Editing a nanobody against a HicB family protein

The target is a HicB family protein from Planctomycetota: MSTRSKESSGRKAKASKLLDRPFDPALLKRARKIACGYRLVLEVDKEAGFIGSSVELPGVFADGPTPDSCVEATQQALAFAVATMIECGQNPPAPASTDKRDVQVNVRLTAHEKSLLQEAARRLGFKGISDFVRIAALERTSAA

The starting nanobody, numbered sequentially along its chain: EVQLVESGGGLVQAGGSLRLSCVASGIISSNSFMAWYRQPPGNERDWVATINRGFILYADSVKGRFTVSRDNAKNTLYLQMNSLEPEDTATYYCWDFNRNIWGQGTLVTVSS

Predicted complex (target, then binder):
Amino acid sequence: MSTRSKESSGRKAKASKLLDRPFDPALLKRARKIACGYRLVLEVDKEAGFIGSSVELPGVFADGPTPDSCVEATQQALAFAVATMIECGQNPPAPASTDKRDVQVNVRLTAHEKSLLQEAARRLGFKGISDFVRIAALERTSAA
Amino acid sequence: EVQLVESGGGLVQAGGSLRLSCVASGIISSNSFMAWYRQPPGNERDWVATINRGFILYADSVKGRFTVSRDNAKNTLYLQMNSLEPEDTATYYCWDFNRNIWGQGTLVTVSS
């Protein structure tokens, strides 16, 4: 006897509250934003058409018969992986940006200036002084 | 329409082992996200493990004791459960994330 355990549209179904929703919508939205920045790799496959993966999470795969469908499936798989990692208290890898930070500028500071910037970075939740200085300077460039 | 059917549940003594199977009635890509969940009696469904090819994660409560795996030729997802404890007593469900479908579940009872 086959069961039809698919959810209908599920708008007011109380049973859907009891089912484990794999991800909170806000979490999934955040995960999709992170995964959207990942670098995709597509390879031709005799059976599946295309197999998709990423540089940042090389163990996650998807497939599709066309490049477009494979990209969509791969992005969805990456979003699921990122969401799962966040729920498990793990940090997903940062996206490999096409705009890499591979240019260095050196700034010399007095000890007092360094202390002030370190304290500000910590208070405002930045990883470190370098990230804080970069963001603050960039914000100044977009001021009208 | 794809259906998932779990099997392999039963009564087992604490410290024992059990292997659950989840067989899909249709083709499921080897690259699909699948998961195991469990629902202890009178409680909400809890996540157990997730698998997509080389991406595998476990809930802390089962890490080191449970192993999820797939046999793509048989269209089957497995959950190997070792060192079972009474708190592992639950109905175990498999889930296909991409299709949003659940199996009907298989009951595991771990006696002390």
């Amino acid at each position: 006897m086959s069961t039809r355990s698919k959810e209908s549209s599920g708008r007011k179904a109380k049973a859907s509250k009891l089912l484990d929703r794999p991800f909170d919508p806000a979490l999934l939205k955040r995960a999709r934003k992170i995964a959207c920045g990942y670098r995709l790799v597509l390879e031709v496959d005799k059976e599946a058409g295309f197999i998709g993966s990423s540089v940042e999470l090389p163990g996650v795969f998807a497939d599709g018969p066309t490049p477009d469908s494979c990209v969509e499936a791969t992005q969805q798989a990456l979003a699921f992986a990122v969401a799962t990692m966040i729920e498990c208290g793990q940090n997903p890898p940062a996206p490999a940006s096409t705009d890499k930070r591979d240019v260095q500028v050196n700034v010399r500071l007095t000890a007092h200036e360094k202390s002030l910037l370190q304290e500000a970075a910590r208070r405002l939740g930045f990883k470190g002084i370098s990230d804080f200085v970069r963001i603050a300077a960039l914000e100044r460039t977009s001021a009208a | 329409e794809v259906q998932l059917v779990e099997s392999g549940g039963g009564l087992v003594q604490a410290g024992g082992s059990l292997r659950l199977s989840c067989v899909a009635s249709g083709i499921i890509s080897s690259n699909s996200f699948m998961a195991w969940y469990r629902q202890p009696p009178g409680n909400e469904r809890d996540w157990v493990a997730t698998i997509n090819r080389g991406f595998i994660l476990y809930a802390d409560s089962v890490k080191g004791r449970f192993t999820v795996s797939r046999d793509n030729a048989k269209n089957t997802l497995y959950l190997q459960m070792n060192s079972l404890e009474p708190e592992d007593t639950a109905t175990y469900y498999c889930w296909d994330f991409n299709r949003n479908i659940w199996g009907q579940g298989t009951l595991v009872t771990v006696s002390s």

All structures and binding effects described here are computed predictions, not measurements.

1. What W95→Q is predicted to do to binding is weaken it. In the starting design, this CDR3 tryptophan rests against P22 in a target loop. Glutamine finds no lasting partner, and the binder shifts on the target. A broad aromatic face suits a proline ring, and a flexible amide is probably a poor substitute. The starting design remains the running best.

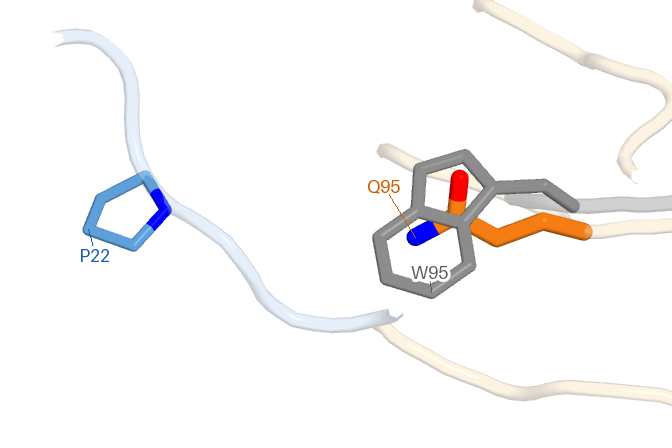
W95→Q beside target P22, with the old side chain in gray, the new one in orange and the target in blue. Each close-up shows one of several predicted models, with close polar atoms joined by dashes; the description keeps to bonds found in a majority of the models.

2. With F55→Y, the binder is expected to bind the target far less readily. F55, in CDR2, makes a backbone-to-backbone hydrogen bond with target G59 and sets its ring among target V60, A81 and M85. These nonpolar neighbours may have no place for a hydroxyl, but the variant cannot be positioned reliably, so that explanation is tentative. F55 stays.

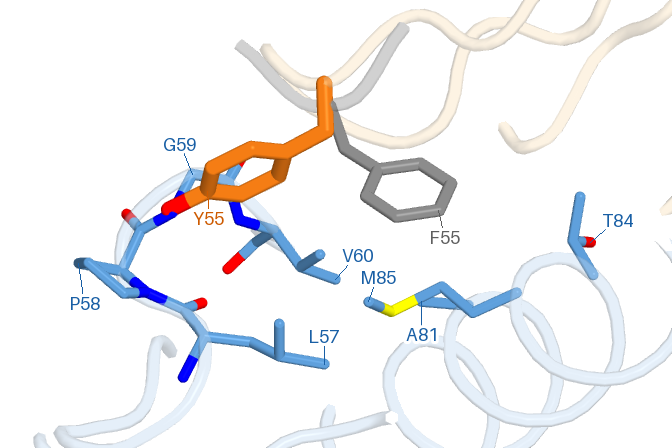
F55→Y, laid onto the earlier design's pose, near target G59, V60, A81 and M85.

3. N31→F is a probable improvement in predicted binding. The CDR1 asparagine touches target F61 and A62 and hydrogen-bonds to D63. Phenylalanine gives up the bond, but lies against all three and reaches target I51. The binder repositions, bringing its R45 against target L18 and its F97 against target P22. The added nonpolar contact seems to outweigh the lost hydrogen bond, and this design becomes the running best.

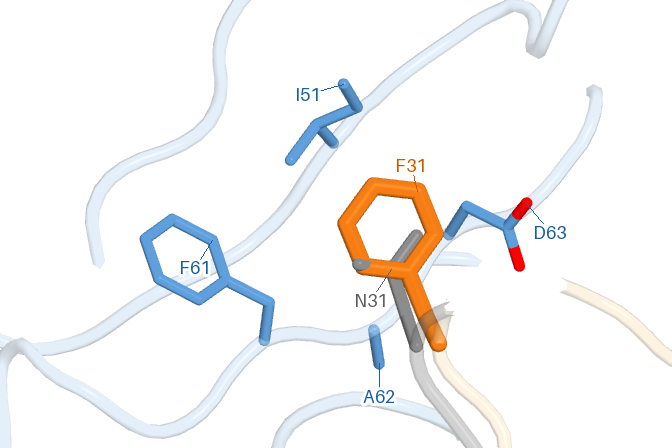
N31→F with target I51, F61, A62 and D63.

4. The prediction for F33→Y/F97→Y is impaired binding to the target. In CDR1, F33 lies along a target helix at A77, F80 and A81. Tyrosine loses A77 while adding hydrogen bonds to target T84 and the F80 backbone, and the pose changes. In CDR3, either ring at 97 meets target P22, F23 and F80. The new bonds apparently do not pay for the rearrangement, and neither edit is kept.

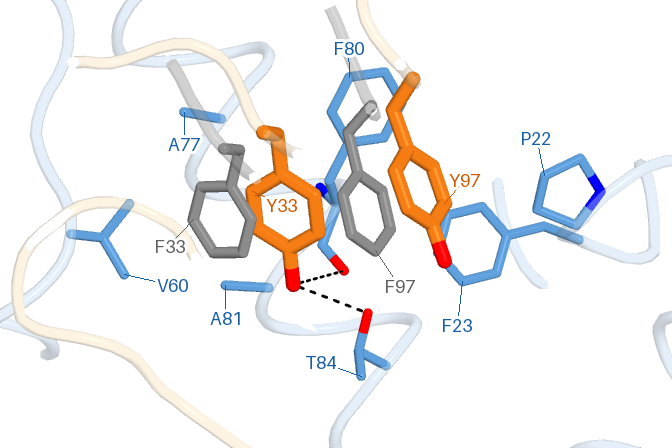
F33→Y/F97→Y with target P22, F23, A77, F80, A81 and T84.

5. What F33→Y alone does to computed binding is weaken it greatly. The ring again leaves target A77, and the tyrosine hydrogen-bonds to T84 and the backbone of F80 and A81. The binder moves, and its R45 parts from target L18. A buried hydroxyl must shed its water and find room, which may cost more here than the bonds return. The milder loss in step 4 suggests that Y97 cushions the edit in this setting. The running best is unchanged.

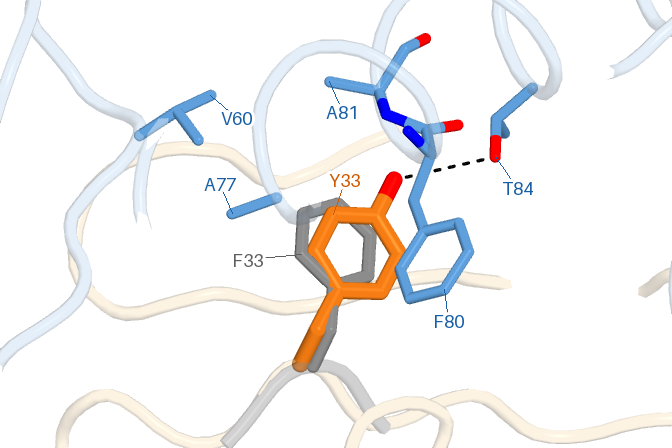
F33→Y with target V60, A77, F80, A81 and T84.

6. Carrying S30→R/G54→D/F97→Y, the binder is predicted to bind the target more readily. In CDR1, S30 has no stable partner, whereas arginine forms a salt bridge with target D45. In CDR2, D54 preserves the backbone hydrogen bond to target G59 and also nestles against that residue. Y97 keeps target F23 and F80 but lets go of P22, and binder R45 loses target L18. The charge pair is a plausible source of the gain, though no edit is tested alone. All three enter the running best.

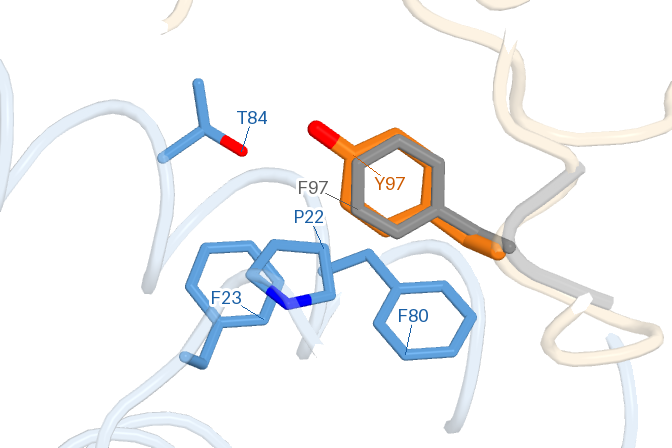
F97→Y with target P22, F23, F80 and T84.

7. F33→L/Y97→T is a probable impairment of modelled binding, and a large one. Leucine holds target F80 and A81 but not A77, while threonine holds target F80 but not F23. The binder shifts, and its W95 picks up target F23. Removing two aromatic rings likely leaves the space around target F80 poorly filled, although their shares of the loss cannot be separated. Both edits are dropped.

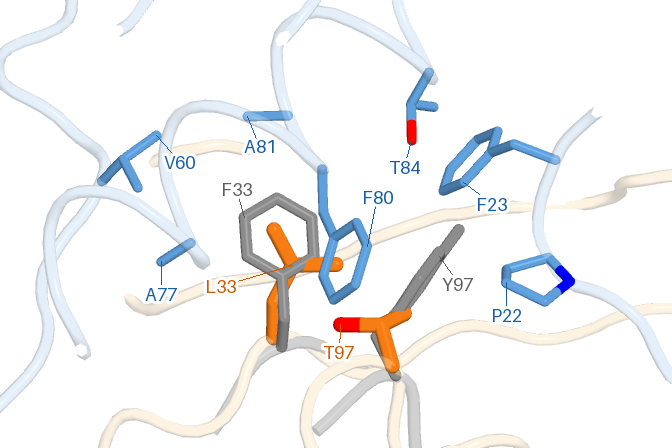
F33→L/Y97→T with target F23, A77, F80 and A81.

8. The calculation for L57→V/N100→P gives essentially unaltered binding. In CDR2, the shorter valine stays on target T84 and exchanges M85 for C88. In CDR3, N100 only grazes target D20 and R21, whereas proline settles against D20. Binder F55 gains target T84, binder W95 gains target D20, and binder W102 hydrogen-bonds to the backbone of target L19. The extra contacts bring no clear benefit, and the running best stands.

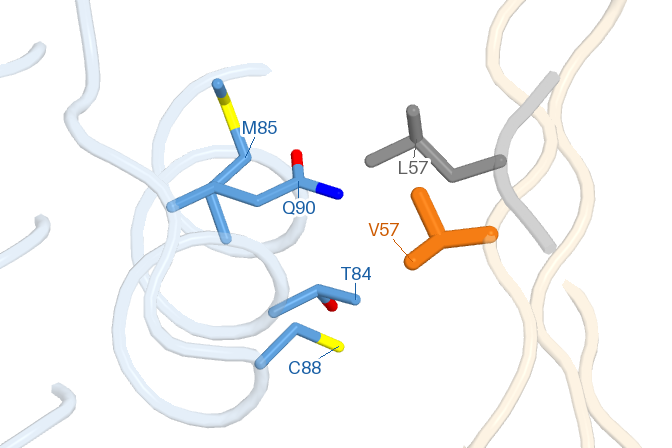
L57→V with target T84, M85, C88 and Q90.

9. What F33→Y/R53→G is expected to do to binding is strengthen it. Y33 trades target A77 for the same hydrogen bonds as in step 5, but this time the binder holds its pose. In CDR2, R53 leans on target F61, while glycine only skims G59 and F61; binder N52 also loses contact with target V60. Since F33→Y alone fares badly earlier, its surroundings seem decisive. Glycine may give the loop the freedom to accommodate the tyrosine, though the edits from step 6 could also contribute. Both edits join the running best.

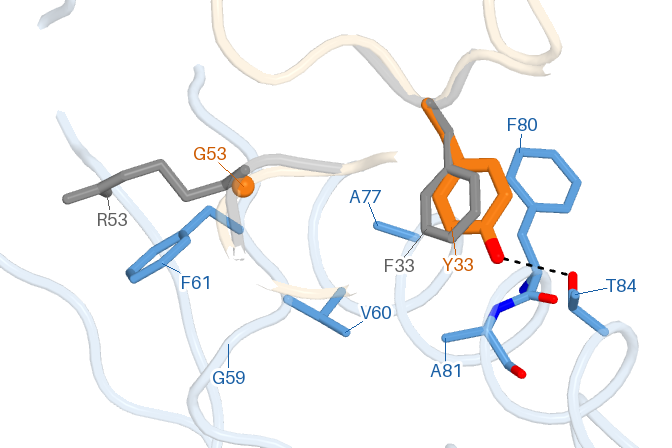
F33→Y/R53→G with target G59, F61, A77, F80, A81 and T84.

10. With Y33→W/D54→G/L57→A, the modelled binder binds the target far less readily. Tryptophan still meets target F80 and A81 but makes none of the tyrosine's hydrogen bonds. G54 retains only the backbone bond to target G59, and A57 loses target M85 and scarcely reaches T84. Binder F55 gains target T84 as binder T50 loses it, and Y97 leaves target P22 and F23, both of which it touches in the running best. The damage is probably spread over several sites, and no edit is kept.

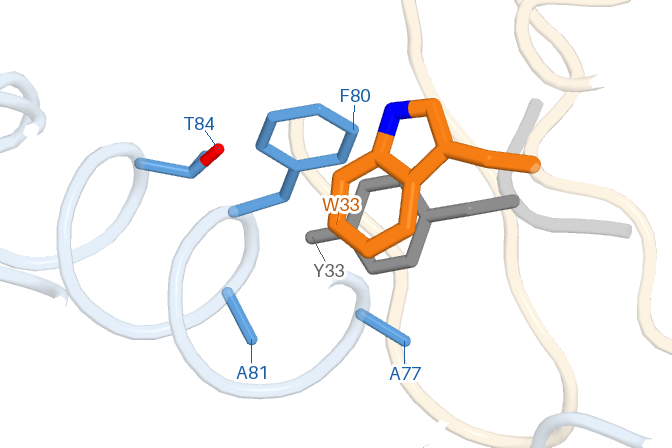
Y33→W with target A77, F80, A81 and T84.

11. Y97→F is a probable wash for predicted binding. Both rings sit against target P22, F23 and F80. In this background the aromatic ring appears to do the work, with little help from the hydroxyl. The running best keeps Y97.

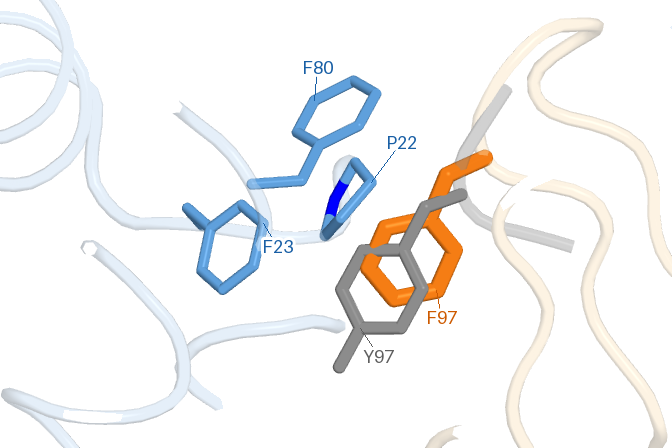
Y97→F with target P22, F23 and F80.

12. The prediction for N100→Q is practically unaltered binding. Asparagine brushes target D20 and R21, and the longer glutamine brushes only R21. Exchanging amides at the rim of the interface presumably puts little at stake, and N100 stays.

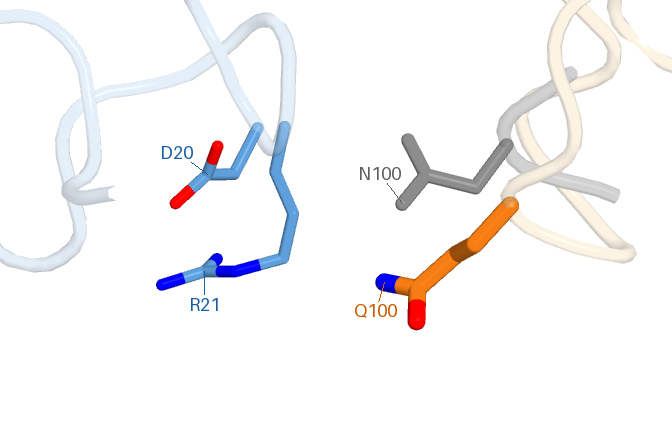
N100→Q with target D20 and R21.

13. What R99→N/N100→Q does to computed binding is leave it about as it is. Neither arginine nor asparagine at CDR3 position 99 has a persistent target contact, and Q100 loses even the faint touch on target D20 and R21. The positive charge at 99 thus seems dispensable. Neither edit is carried forward.

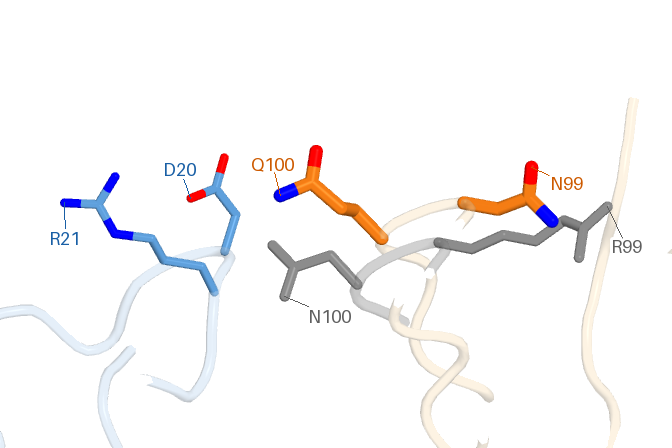
R99→N/N100→Q with target D20 and R21.

14. Given Y33→F/N52→S/N100→R, the binder is expected to bind the target much less readily. F33 regains target A77 but forfeits the hydrogen bonds to the helix. In CDR2, N52 hydrogen-bonds to the backbone of target F61, whereas the shorter serine hardly reaches G59 and F61. R100 finds no regular partner, and binder T50 loses target T84. Removing polar anchors at two sites is a likely cause, with neither isolated. The running best holds.

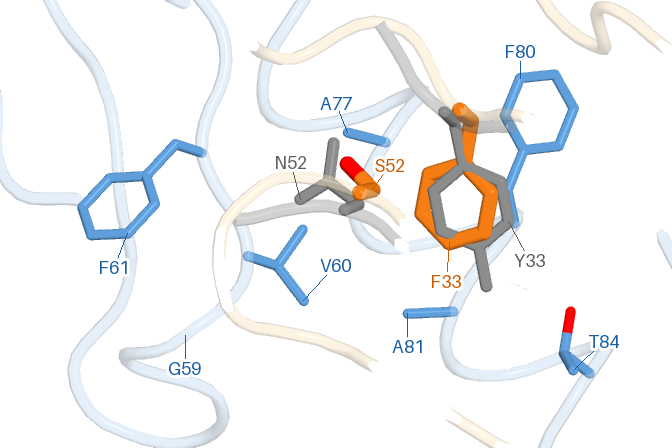
Y33→F/N52→S with target G59, F61, A77, F80, A81 and T84.

15. G53→T is a probable impairment of predicted binding, by a wide margin. Threonine rests on target F61, which glycine only skims, while binder N52 regains target V60 and binder W102 meets target L19. These added contacts do not explain the loss. A β-branched residue may restrict a loop shape that glycine allows, which would fit the poor showing of Y33 alongside R53 in steps 4 and 5. G53 is retained.

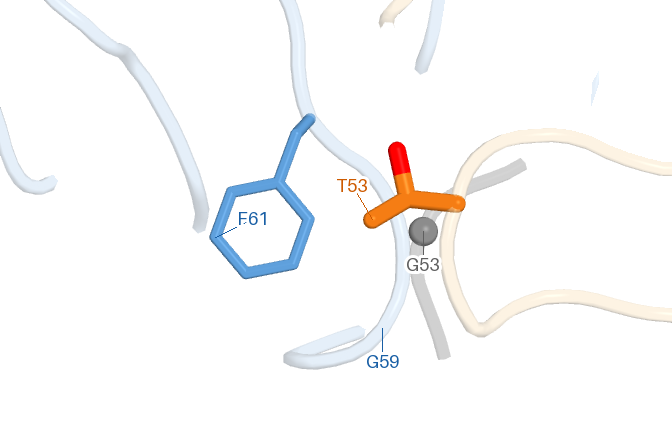
G53→T with target G59 and F61.

16. The calculation for G53→Y/W95→K/N100→H gives severely impaired binding. The variant has no dependable placement, so its contacts cannot be read. The edits put a bulky ring where glycine skirts target G59 and F61, remove the tryptophan from target P22, and alter the rim near target D20 and R21. Steps 1 and 15 make the first two the likelier causes. All three are discarded.

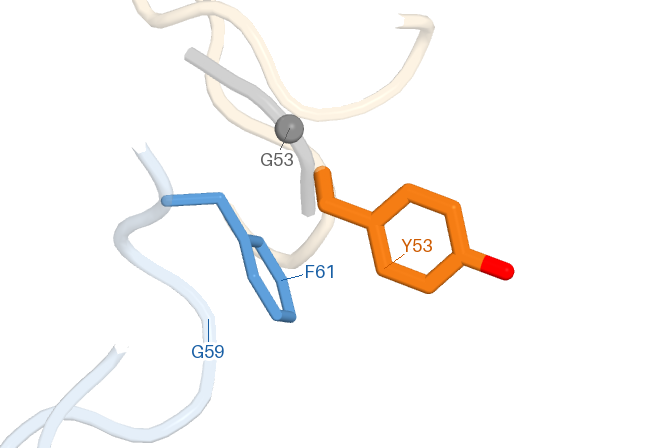
G53→Y with target G59 and F61.

17. What Y33→F/L57→P/N100→D is predicted to do to binding is weaken it sharply. F33 keeps only target F80, without hydrogen bonds; P57 keeps target T84 but loses M85; and D100 makes no lasting contact. The pose moves, separating binder T50 from target T84 and loosening the fit of binder D54 against target G59. Proline may distort the CDR2 backbone, compounding the loss of the hydroxyl at 33. None of these edits is kept.

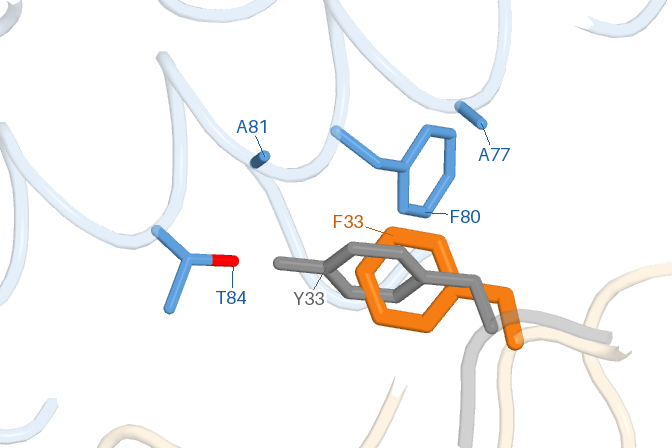
Y33→F with target A77, F80, A81 and T84.

The overall best is the design from step 9, which carries S30→R/N31→F/F33→Y/R53→G/G54→D/F97→Y. It is predicted to bind far better than the start, and its interface is modelled with confidence.

Its sequence is: EVQLVESGGGLVQAGGSLRLSCVASGIISRFSYMAWYRQPPGNERDWVATINGDFILYADSVKGRFTVSRDNAKNTLYLQMNSLEPEDTATYYCWDYNRNIWGQGTLVTVSS

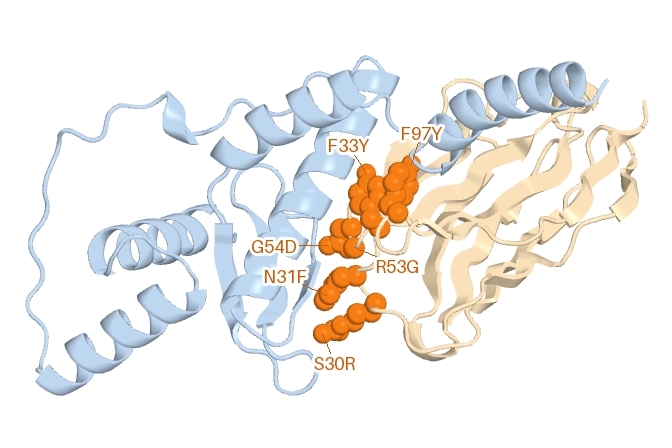
The whole final complex, with the target in pale blue, the binder in pale orange and side chains that differ from the start as orange spheres.

The predictions favor a binder that covers this target's nonpolar surfaces with aromatic rings: F31 against target I51 and F61, F55 among target V60, A81 and M85, W95 on target P22, and either phenylalanine or tyrosine at 97 against target P22, F23 and F80. Binder W47, T50 and L57 complete the cover of the target helix around T84, M85 and C88.

Polar anchors accompany these rings in the favored design. Binder S29 hydrogen-bonds to target D63, R30 pairs with target D45, N52 holds the backbone of target F61, and the backbones of D54 and F55 hold that of target G59. Tyrosine at 33 bonds to the target helix, but is favored only in designs that also have glycine at 53. Binder positions 99 and 100 appear to contribute little.

The predictions argue against a hydroxyl on F55, a polar replacement for W95, and a side chain at 53 once Y33 is present. They also disfavor combinations that shrink the rings at 33 and 97 or strip the hydrogen bonds from 33 and 52. An added contact is no guarantee of stronger predicted binding, and each edit is best judged together with its neighbours.